# Fitting a helical minibinder to MobC

A lone proline, the only one in its chain, sits in a loop between two helices of our target, the plasmid mobilization relaxosome protein MobC from Bacteroidales. An 84-residue minibinder lays its own two helices along this site. Every structure and outcome we discuss is computed, and none is measured.

Here is the target: MKENRTKVIRARLSEEEKEQVFRRAKAEGVTLSMYLRKSVLGERITSKADIQTVFELKKIGTNLNQLAKHVNSLPVDENIRLSLESIEMYIKELKQITDKLI

And here is the starting design: NELEKIKKLLEKLIAILKEDQVEQEEYIKRAKERVEEDEEDEDVEEEELEAARQKYKALILYYDGSSSLIRALRKYLKRVEAEL

Co-folded model of the target and the binder:
């Protein structure tokens, strides 16, 4: 069940501390309120890495669909082996990328 | 026989992709659970919820892409087998 957040806690900060907190919230891509709340409660803050992960996964998915279309158009030809080996190397490279993202 | 080598390579590629899909399915399950949790959490901002939804959709697109490639490779494998 969701509760409305109606309570306020206040603290005084130096000018430098205030600027640092604003920069940290901006770097995490979240509101100041969310940054403060999650930091104080020891909760995890979603990072920029999730945005990059979304971008890369969409790109990989699209590229795999395009590769599938390419394979569908290939002739049965004894010289196709180099193309299939290139596909294998690409698949292995994608695996390395996804392992780093997740 | 060169076609036999091609057949074995196709089988290898399909196996690699299928093996990766097992991990992808787990990632999709966790991403879907996160969206469902965030939808019920008042403390989650709309921007956070949308980010969780976009991650889930991106994982589905990745899985669909690998599925499309597996289907294409299986079709090609059957064509190669017909020539053996």
């Amino acid at each position: 069940m969701k509760e409305n957040r109606t309570k306020v806690i206040r603290a005084r900060l130096s000018e430098e501390e205030k600027e640092q907190v604003f920069r940290r919230a901006k770097a995490e891509g979240v509101t100041l309120s969310m940054y403060l709340r999650k930091s104080v409660l020891g909760e995890r803050i979603t990072s920029k890495a999730d945005i990059q992960t979304v971008f890369e996964l969409k790109k990989i998915g699209t590229n795999l669909n395009q590769l599938a279309k390419h394979v569908n158009s290939l002739p049965v030809d004894e010289n196709i082996r180099l193309s299939l080996e290139s596909i294998e190397m690409y698949i292995k490279e994608l695996k390395q990328i996804t392992d780093k993202l997740i | 026989n060169e076609l036999e080598k091609i057949k074995k390579l196709l089988e290898k590629l399909i196996a690699i992709l299928k093996e990766d899909q097992v991990e992808q399915e787990e990632y999709i399950k966790r991403a879907k659970e996160r969206v469902e949790e965030d939808e019920e959490d008042e403390d989650v901002e709309e921007e956070e919820l949308e980010a969780a939804r976009q991650k889930y959709k991106a994982l589905i697109l990745y899985y669909d892409g690998s599925s499309s490639l597996i289907r294409a490779l299986r079709k090609y494998l059957k064509r190669v087998e017909a020539e053996l």

Each round mutates the best design so far. Mutated residues always belong to the binder, and the partners they touch belong to the target.

## Along the two helices

We begin with Leu59 to Tyr and Ala72 to Thr. Leu59 rests against target Leu57 and Ile102, and Ala72 against Ala68 and Val71. With these mutations, the binder's predicted hold loosens sharply. The model finds no reliable placement for it. Both side chains grow, so crowding is plausible at either spot.

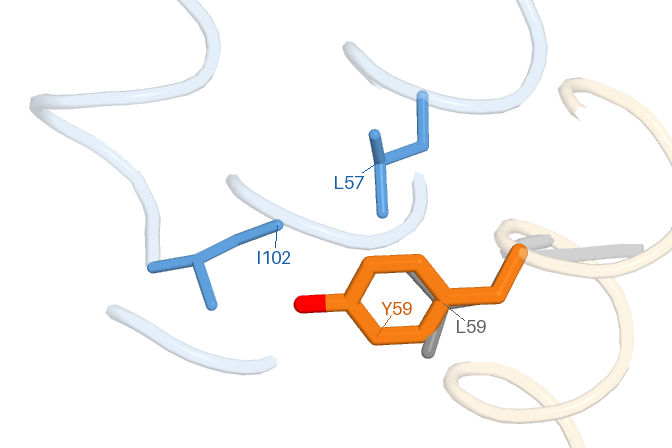
Leu59 to Tyr, overlaid on the earlier pose, with the old side chain gray, the new one orange, and target Leu57 and Ile102 blue. Dashes in these pictures mark polar contacts in a single prediction; some don't hold up in repeat predictions, and the text doesn't count them.

Next come Glu23 to Gln and Arg79 to Leu. Glu23 forms a salt bridge with target Lys95, while Arg79 touches Val76 and hydrogen-bonds to the Leu74 backbone. The computation gives much weaker binding, again without a trustworthy pose. Glutamine lacks the charge and leucine the hydrogen-bond donor, and either loss could matter.

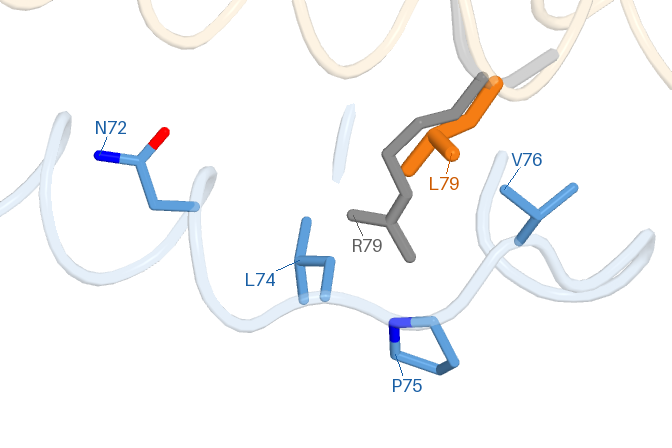
Arg79 to Leu, overlaid on the earlier pose, near target Leu74, Pro75 and Val76.

Now take Leu9 to Pro and Asp43 to Ala. Leu9 lies against target Leu84 and Glu85, and Asp43, in a loop, has no steady partner. The predicted affinity roughly equals that of the starting design, which we keep. Proline only grazes Leu84 and usually disrupts helices, but new contacts from binder Leu3 and Leu13 may compensate.

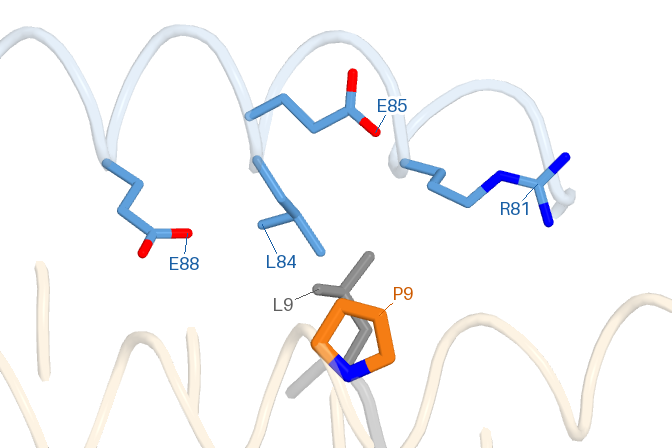
Leu9 to Pro, beside target Leu84 and Glu85.

Then we try Leu13 to Phe and Ala58 to Val. Leu13 touches target Glu88, and Ala58 nestles against Val54, Leu57 and Lys58. If these go in, binding is expected to weaken greatly. No convincing pose emerges, perhaps because one or both positions lack room for the added bulk.

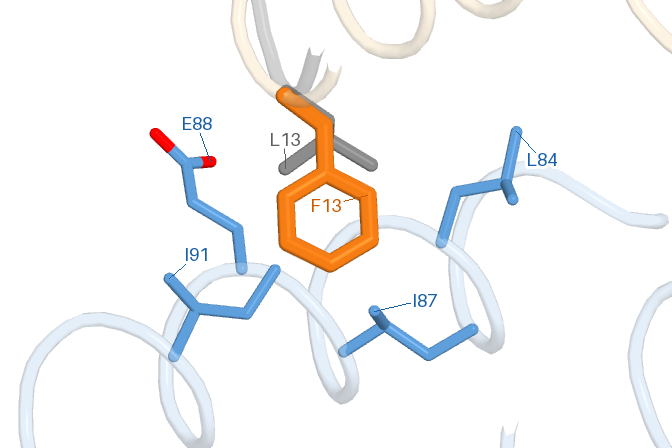
Leu13 to Phe, overlaid on the earlier pose, near target Leu84, Glu88 and Ile91.

## Around target Val54 and the end of the chain

This round brings Arg34 to Gln and Lys55 to Tyr. Arg34 brushes target Thr46, and Lys55 touches Val54. The variant is predicted to bind more strongly, and it becomes the best design so far. Tyr55 spreads across Ala49, Thr53, Val54 and Leu57, while Gln34 hydrogen-bonds to Lys48. The ring probably covers this largely nonpolar patch better than lysine, though either mutation may contribute.

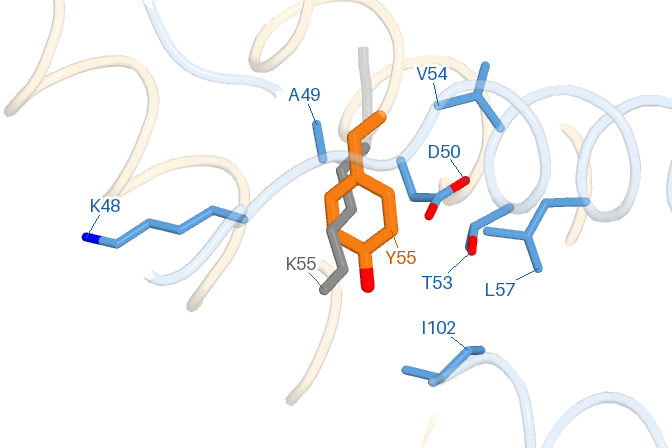
Lys55 to Tyr, among target Ala49, Thr53, Val54 and Leu57.

On that design we make Leu13 to Ile and Tyr27 to Trp, whose old side chains touch target Glu88 and Ile102, respectively. We flag this pair as probably tighter in the model, and carry both forward. Ile13 adds a contact with Leu84, and Trp27 one with Thr98. Reshaping one side chain and broadening the other may bury more nonpolar surface.

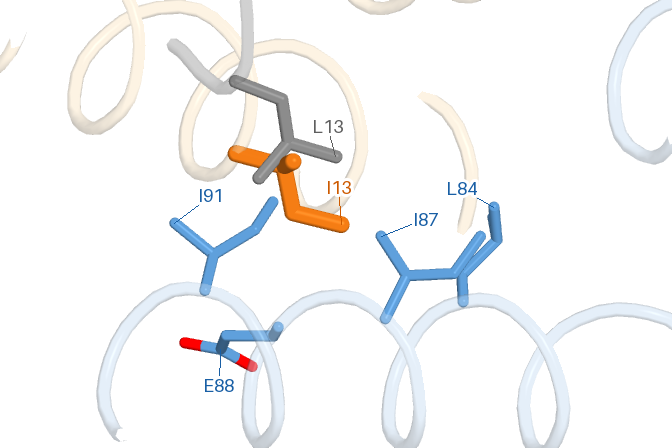
Leu13 to Ile, beside target Leu84 and Glu88.

## Around target Val71 and the proline loop

Next are Glu48 to Asp and Ala72 to Trp. Glu48 pairs with target Arg44, and Ala72 still meets Ala68 and Val71. The modelled hold loosens a great deal, so we drop both. Asp48 pairs with Lys38 instead, and Trp72 trades Val71 for Asn72. Both larger residues tried at binder position 72 accompany steep losses, suggesting a cramped spot, though neither is tested alone.

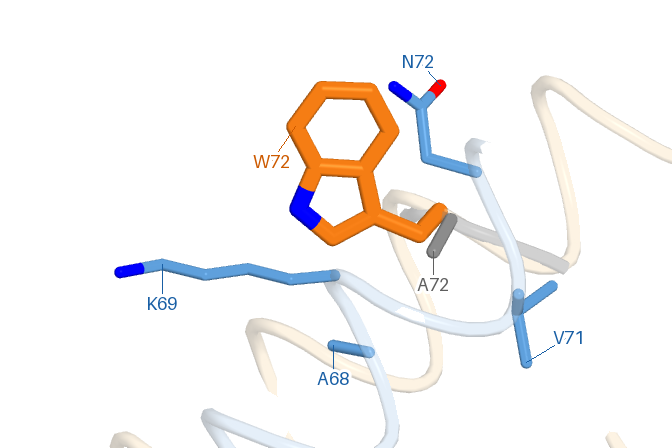
Ala72 to Trp, near target Ala68, Val71 and Asn72.

Now we combine Ile6 to Ser, Asp20 to Trp and Tyr76 to Leu. Ile6 touches target Ile80, and Asp20 by now only skims Ile91. Tyr76 covers Leu74, Pro75, Val76 and Ile80, and hydrogen-bonds to the proline's backbone. Computed binding is tighter, and we keep all three. Ser6 makes only glancing contacts, Leu76 settles on Val71 and Ile80, and Trp20 lies across Ile91, Leu94 and Lys95. Binder Tyr62 also gains a hydrogen bond to Thr98. The tryptophan's nonpolar reach is an appealing explanation, but it is not isolated.

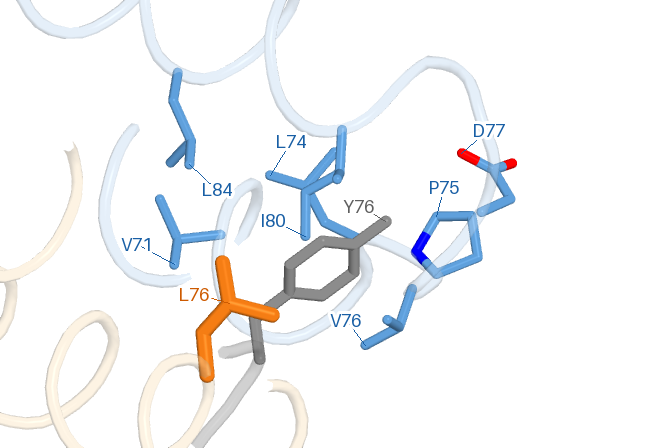
Tyr76 to Leu, near target Val71, Pro75 and Ile80.

## Between target Leu57 and Val76

Consider Asp41 to Met and Leu59 to Ile. Asp41 has no lasting partner, and Leu59 now only grazes target Leu57 and Ile102. The predicted affinity matches the best design so far, which stands. Met41 finds no partner either, and Ile59 keeps the same light touch, so there is probably little to gain or lose.

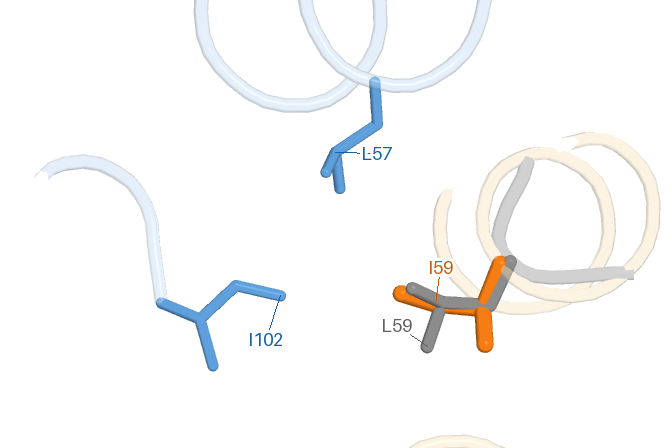
Leu59 to Ile, with the old binder overlaid on the new pose, near target Leu57 and Ile102.

Then come Trp27 to Glu and Leu73 to Ile. Trp27 covers target Thr98 and Ile102, and Leu73 leans on Val71. If we introduce these, binding is expected to fall steeply, so we discard them. The binder shifts, Glu27 retains only Ile102, and Ile73 scarcely reaches Val71. A carboxylate likely replaces a broad ring poorly, although isoleucine's branching may also cost something.

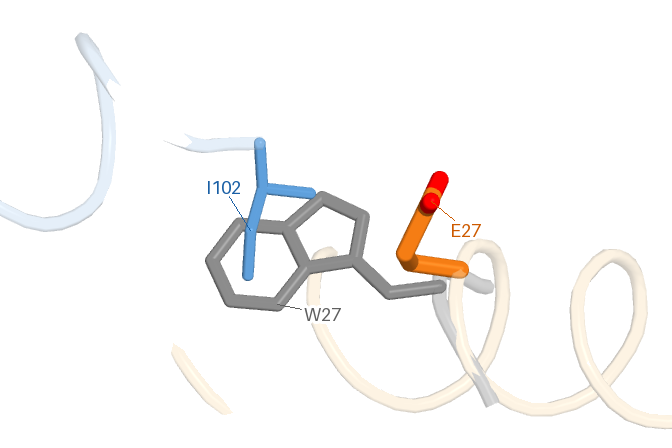
Trp27 to Glu, with the old binder overlaid on the new pose, beside target Ile102.

We turn to Glu37 to Gly and Glu83 to Ala. Glu37 has no regular partner, and Glu83 touches target Val76. The variant should, by prediction, bind on par with the best design so far, and is not adopted. Gly37 stays unengaged and Ala83 just brushes Val76, so both positions appear peripheral.

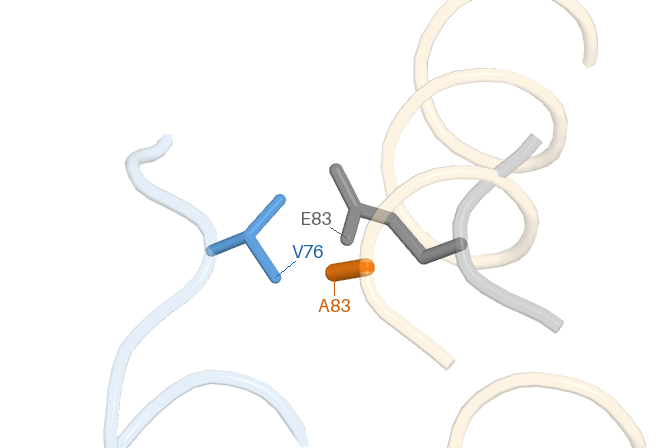
Glu83 to Ala, beside target Val76.

## The middle of the site

Next we pair Ile16 to Val with Tyr62 to Asp. Ile16 skims target Glu88, while Tyr62 lies against Leu57, Ile60, Leu64 and Thr98 and hydrogen-bonds to that threonine. We flag this variant as probably far looser in the model, and leave it behind. The pose moves, Val16 grazes Leu94, and Asp62 touches only Lys58. A short, charged side chain presumably cannot fill the tyrosine's hydrophobic pocket.

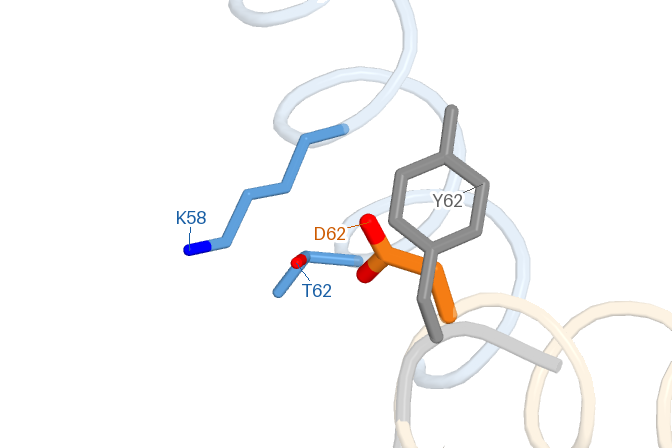
Tyr62 to Asp, with the old binder overlaid on the new pose, near target Lys58 and Thr62.

Now we make Glu37 to Asn and Leu69 to His. Glu37 is unengaged, whereas Leu69 sits among target Leu67, Ala68 and Ile91. The predicted hold slackens greatly, and neither mutation stays. His69 leaves those partners for Leu64, Asn65 and a hydrogen bond to the Gly61 backbone. Since position 37 tolerates glycine and Asn37 finds no partner, the lost leucine packing is the likelier cause.

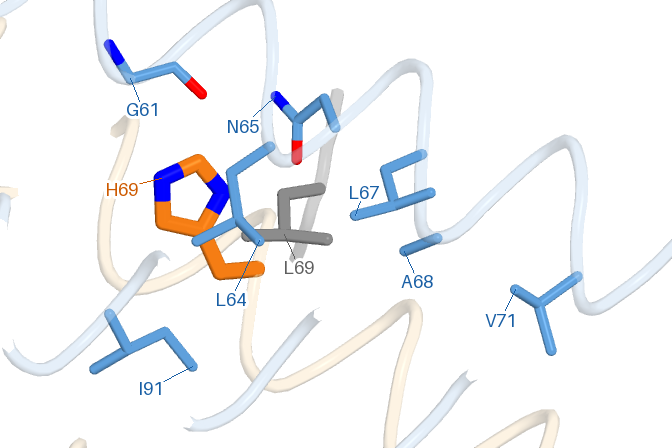
Leu69 to His, among target Gly61, Leu64, Asn65, Leu67 and Ile91.

Here we try Lys12 to Ile, Leu59 to Ala and Tyr62 to Trp. Lys12 bridges to target Glu88, Leu59 lightly touches Leu57 and Ile102, and Tyr62 occupies its pocket. Computed binding is far weaker, so all three are dropped. The binder shifts, and Ile12 and Ala59 lose steady contact. Trp62 keeps Leu57 and Ile60 and reaches Leu94, but gives up Leu64 and Thr98. The pocket may suit tyrosine's size and hydroxyl, though the missing salt bridge could matter too.

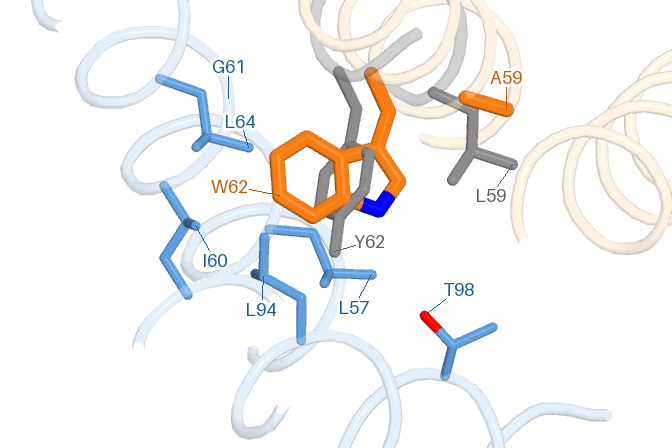
Tyr62 to Trp and Leu59 to Ala, with the old binder overlaid on the new pose, near target Leu57, Ile60, Leu64 and Thr98.

## Beside target Val71 and Ile80

We revisit Leu59 to Ile, now with Leu73 to Met. Leu59 brushes target Leu57 and Ile102, and Leu73 meets Val71. The predicted affinity is level with the best design so far, which we retain. Both replacements preserve those contacts, and flexible methionine seems a fair substitute for leucine.

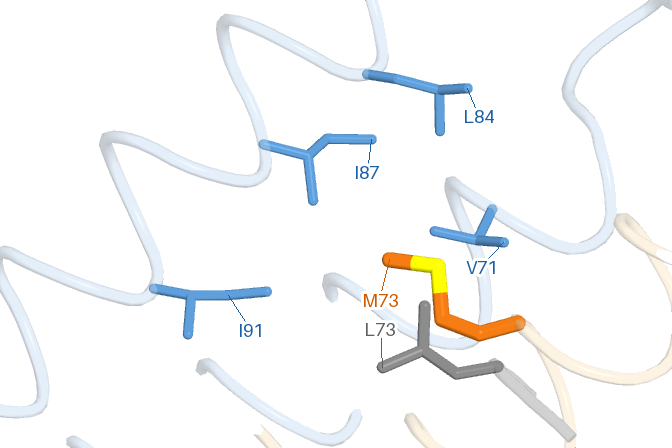
Leu73 to Met, beside target Val71.

Then we make Arg30 to Lys and Leu76 to Tyr. Arg30 has no steady partner, and Leu76 touches target Val71 and Ile80. If these go in, binding is expected to stay about the same, so we keep neither. Lys30 remains unengaged, while Tyr76 adds Leu74, Pro75, Val76, Leu84 and the backbone hydrogen bond. Those extra contacts don't explain the flat result, which suggests the earlier gain owed little to Leu76.

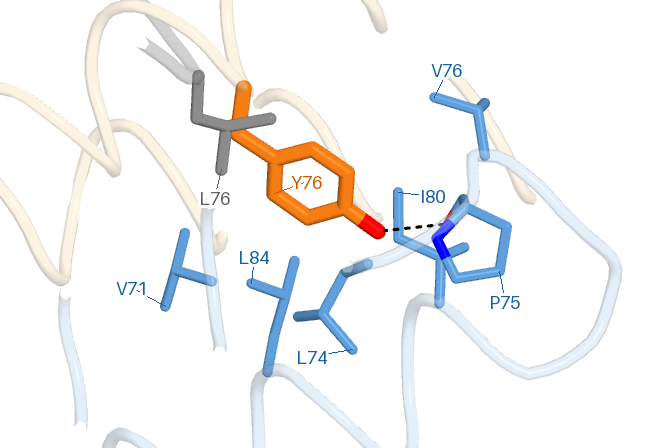
Leu76 to Tyr, near target Val71, Leu74, Pro75, Val76 and Ile80.

## The whole interface

The best design overall carries Ser6, Ile13, Trp20, Trp27, Gln34, Tyr55 and Leu76, and is predicted to bind far better than the start.

Its sequence is: NELEKSKKLLEKIIAILKEWQVEQEEWIKRAKEQVEEDEEDEDVEEEELEAARQYYKALILYYDGSSSLIRALRKLLKRVEAEL

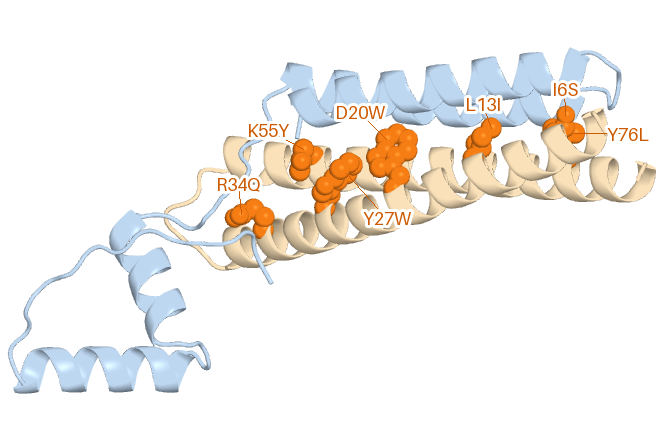
The final complex, with the target pale blue, the binder pale orange, and side chains that differ from the start as orange spheres.

So what does MobC want? With the caution that mutations always come in groups, the predictions favor a nonpolar center: binder Tyr62 against target Leu57, Ile60, Leu64 and Thr98, and Leu69 against Leu67, Ala68 and Ile91. Around it they favor broad rings, with Trp20 over Ile91 and Leu94, Trp27 over Thr98 and Ile102, and Tyr55 over Val54.

They also favor aliphatic side chains at binder positions 13, 59 and 73, leucine or tyrosine at 76, and small alanines at 58 and 72. The salt bridges from binder Lys12 and Glu23 and the hydrogen bond from Arg79 look worth keeping. What they warn against is extra bulk in close quarters, and charged or polar replacements for the side chains that cover the target's hydrophobic surface.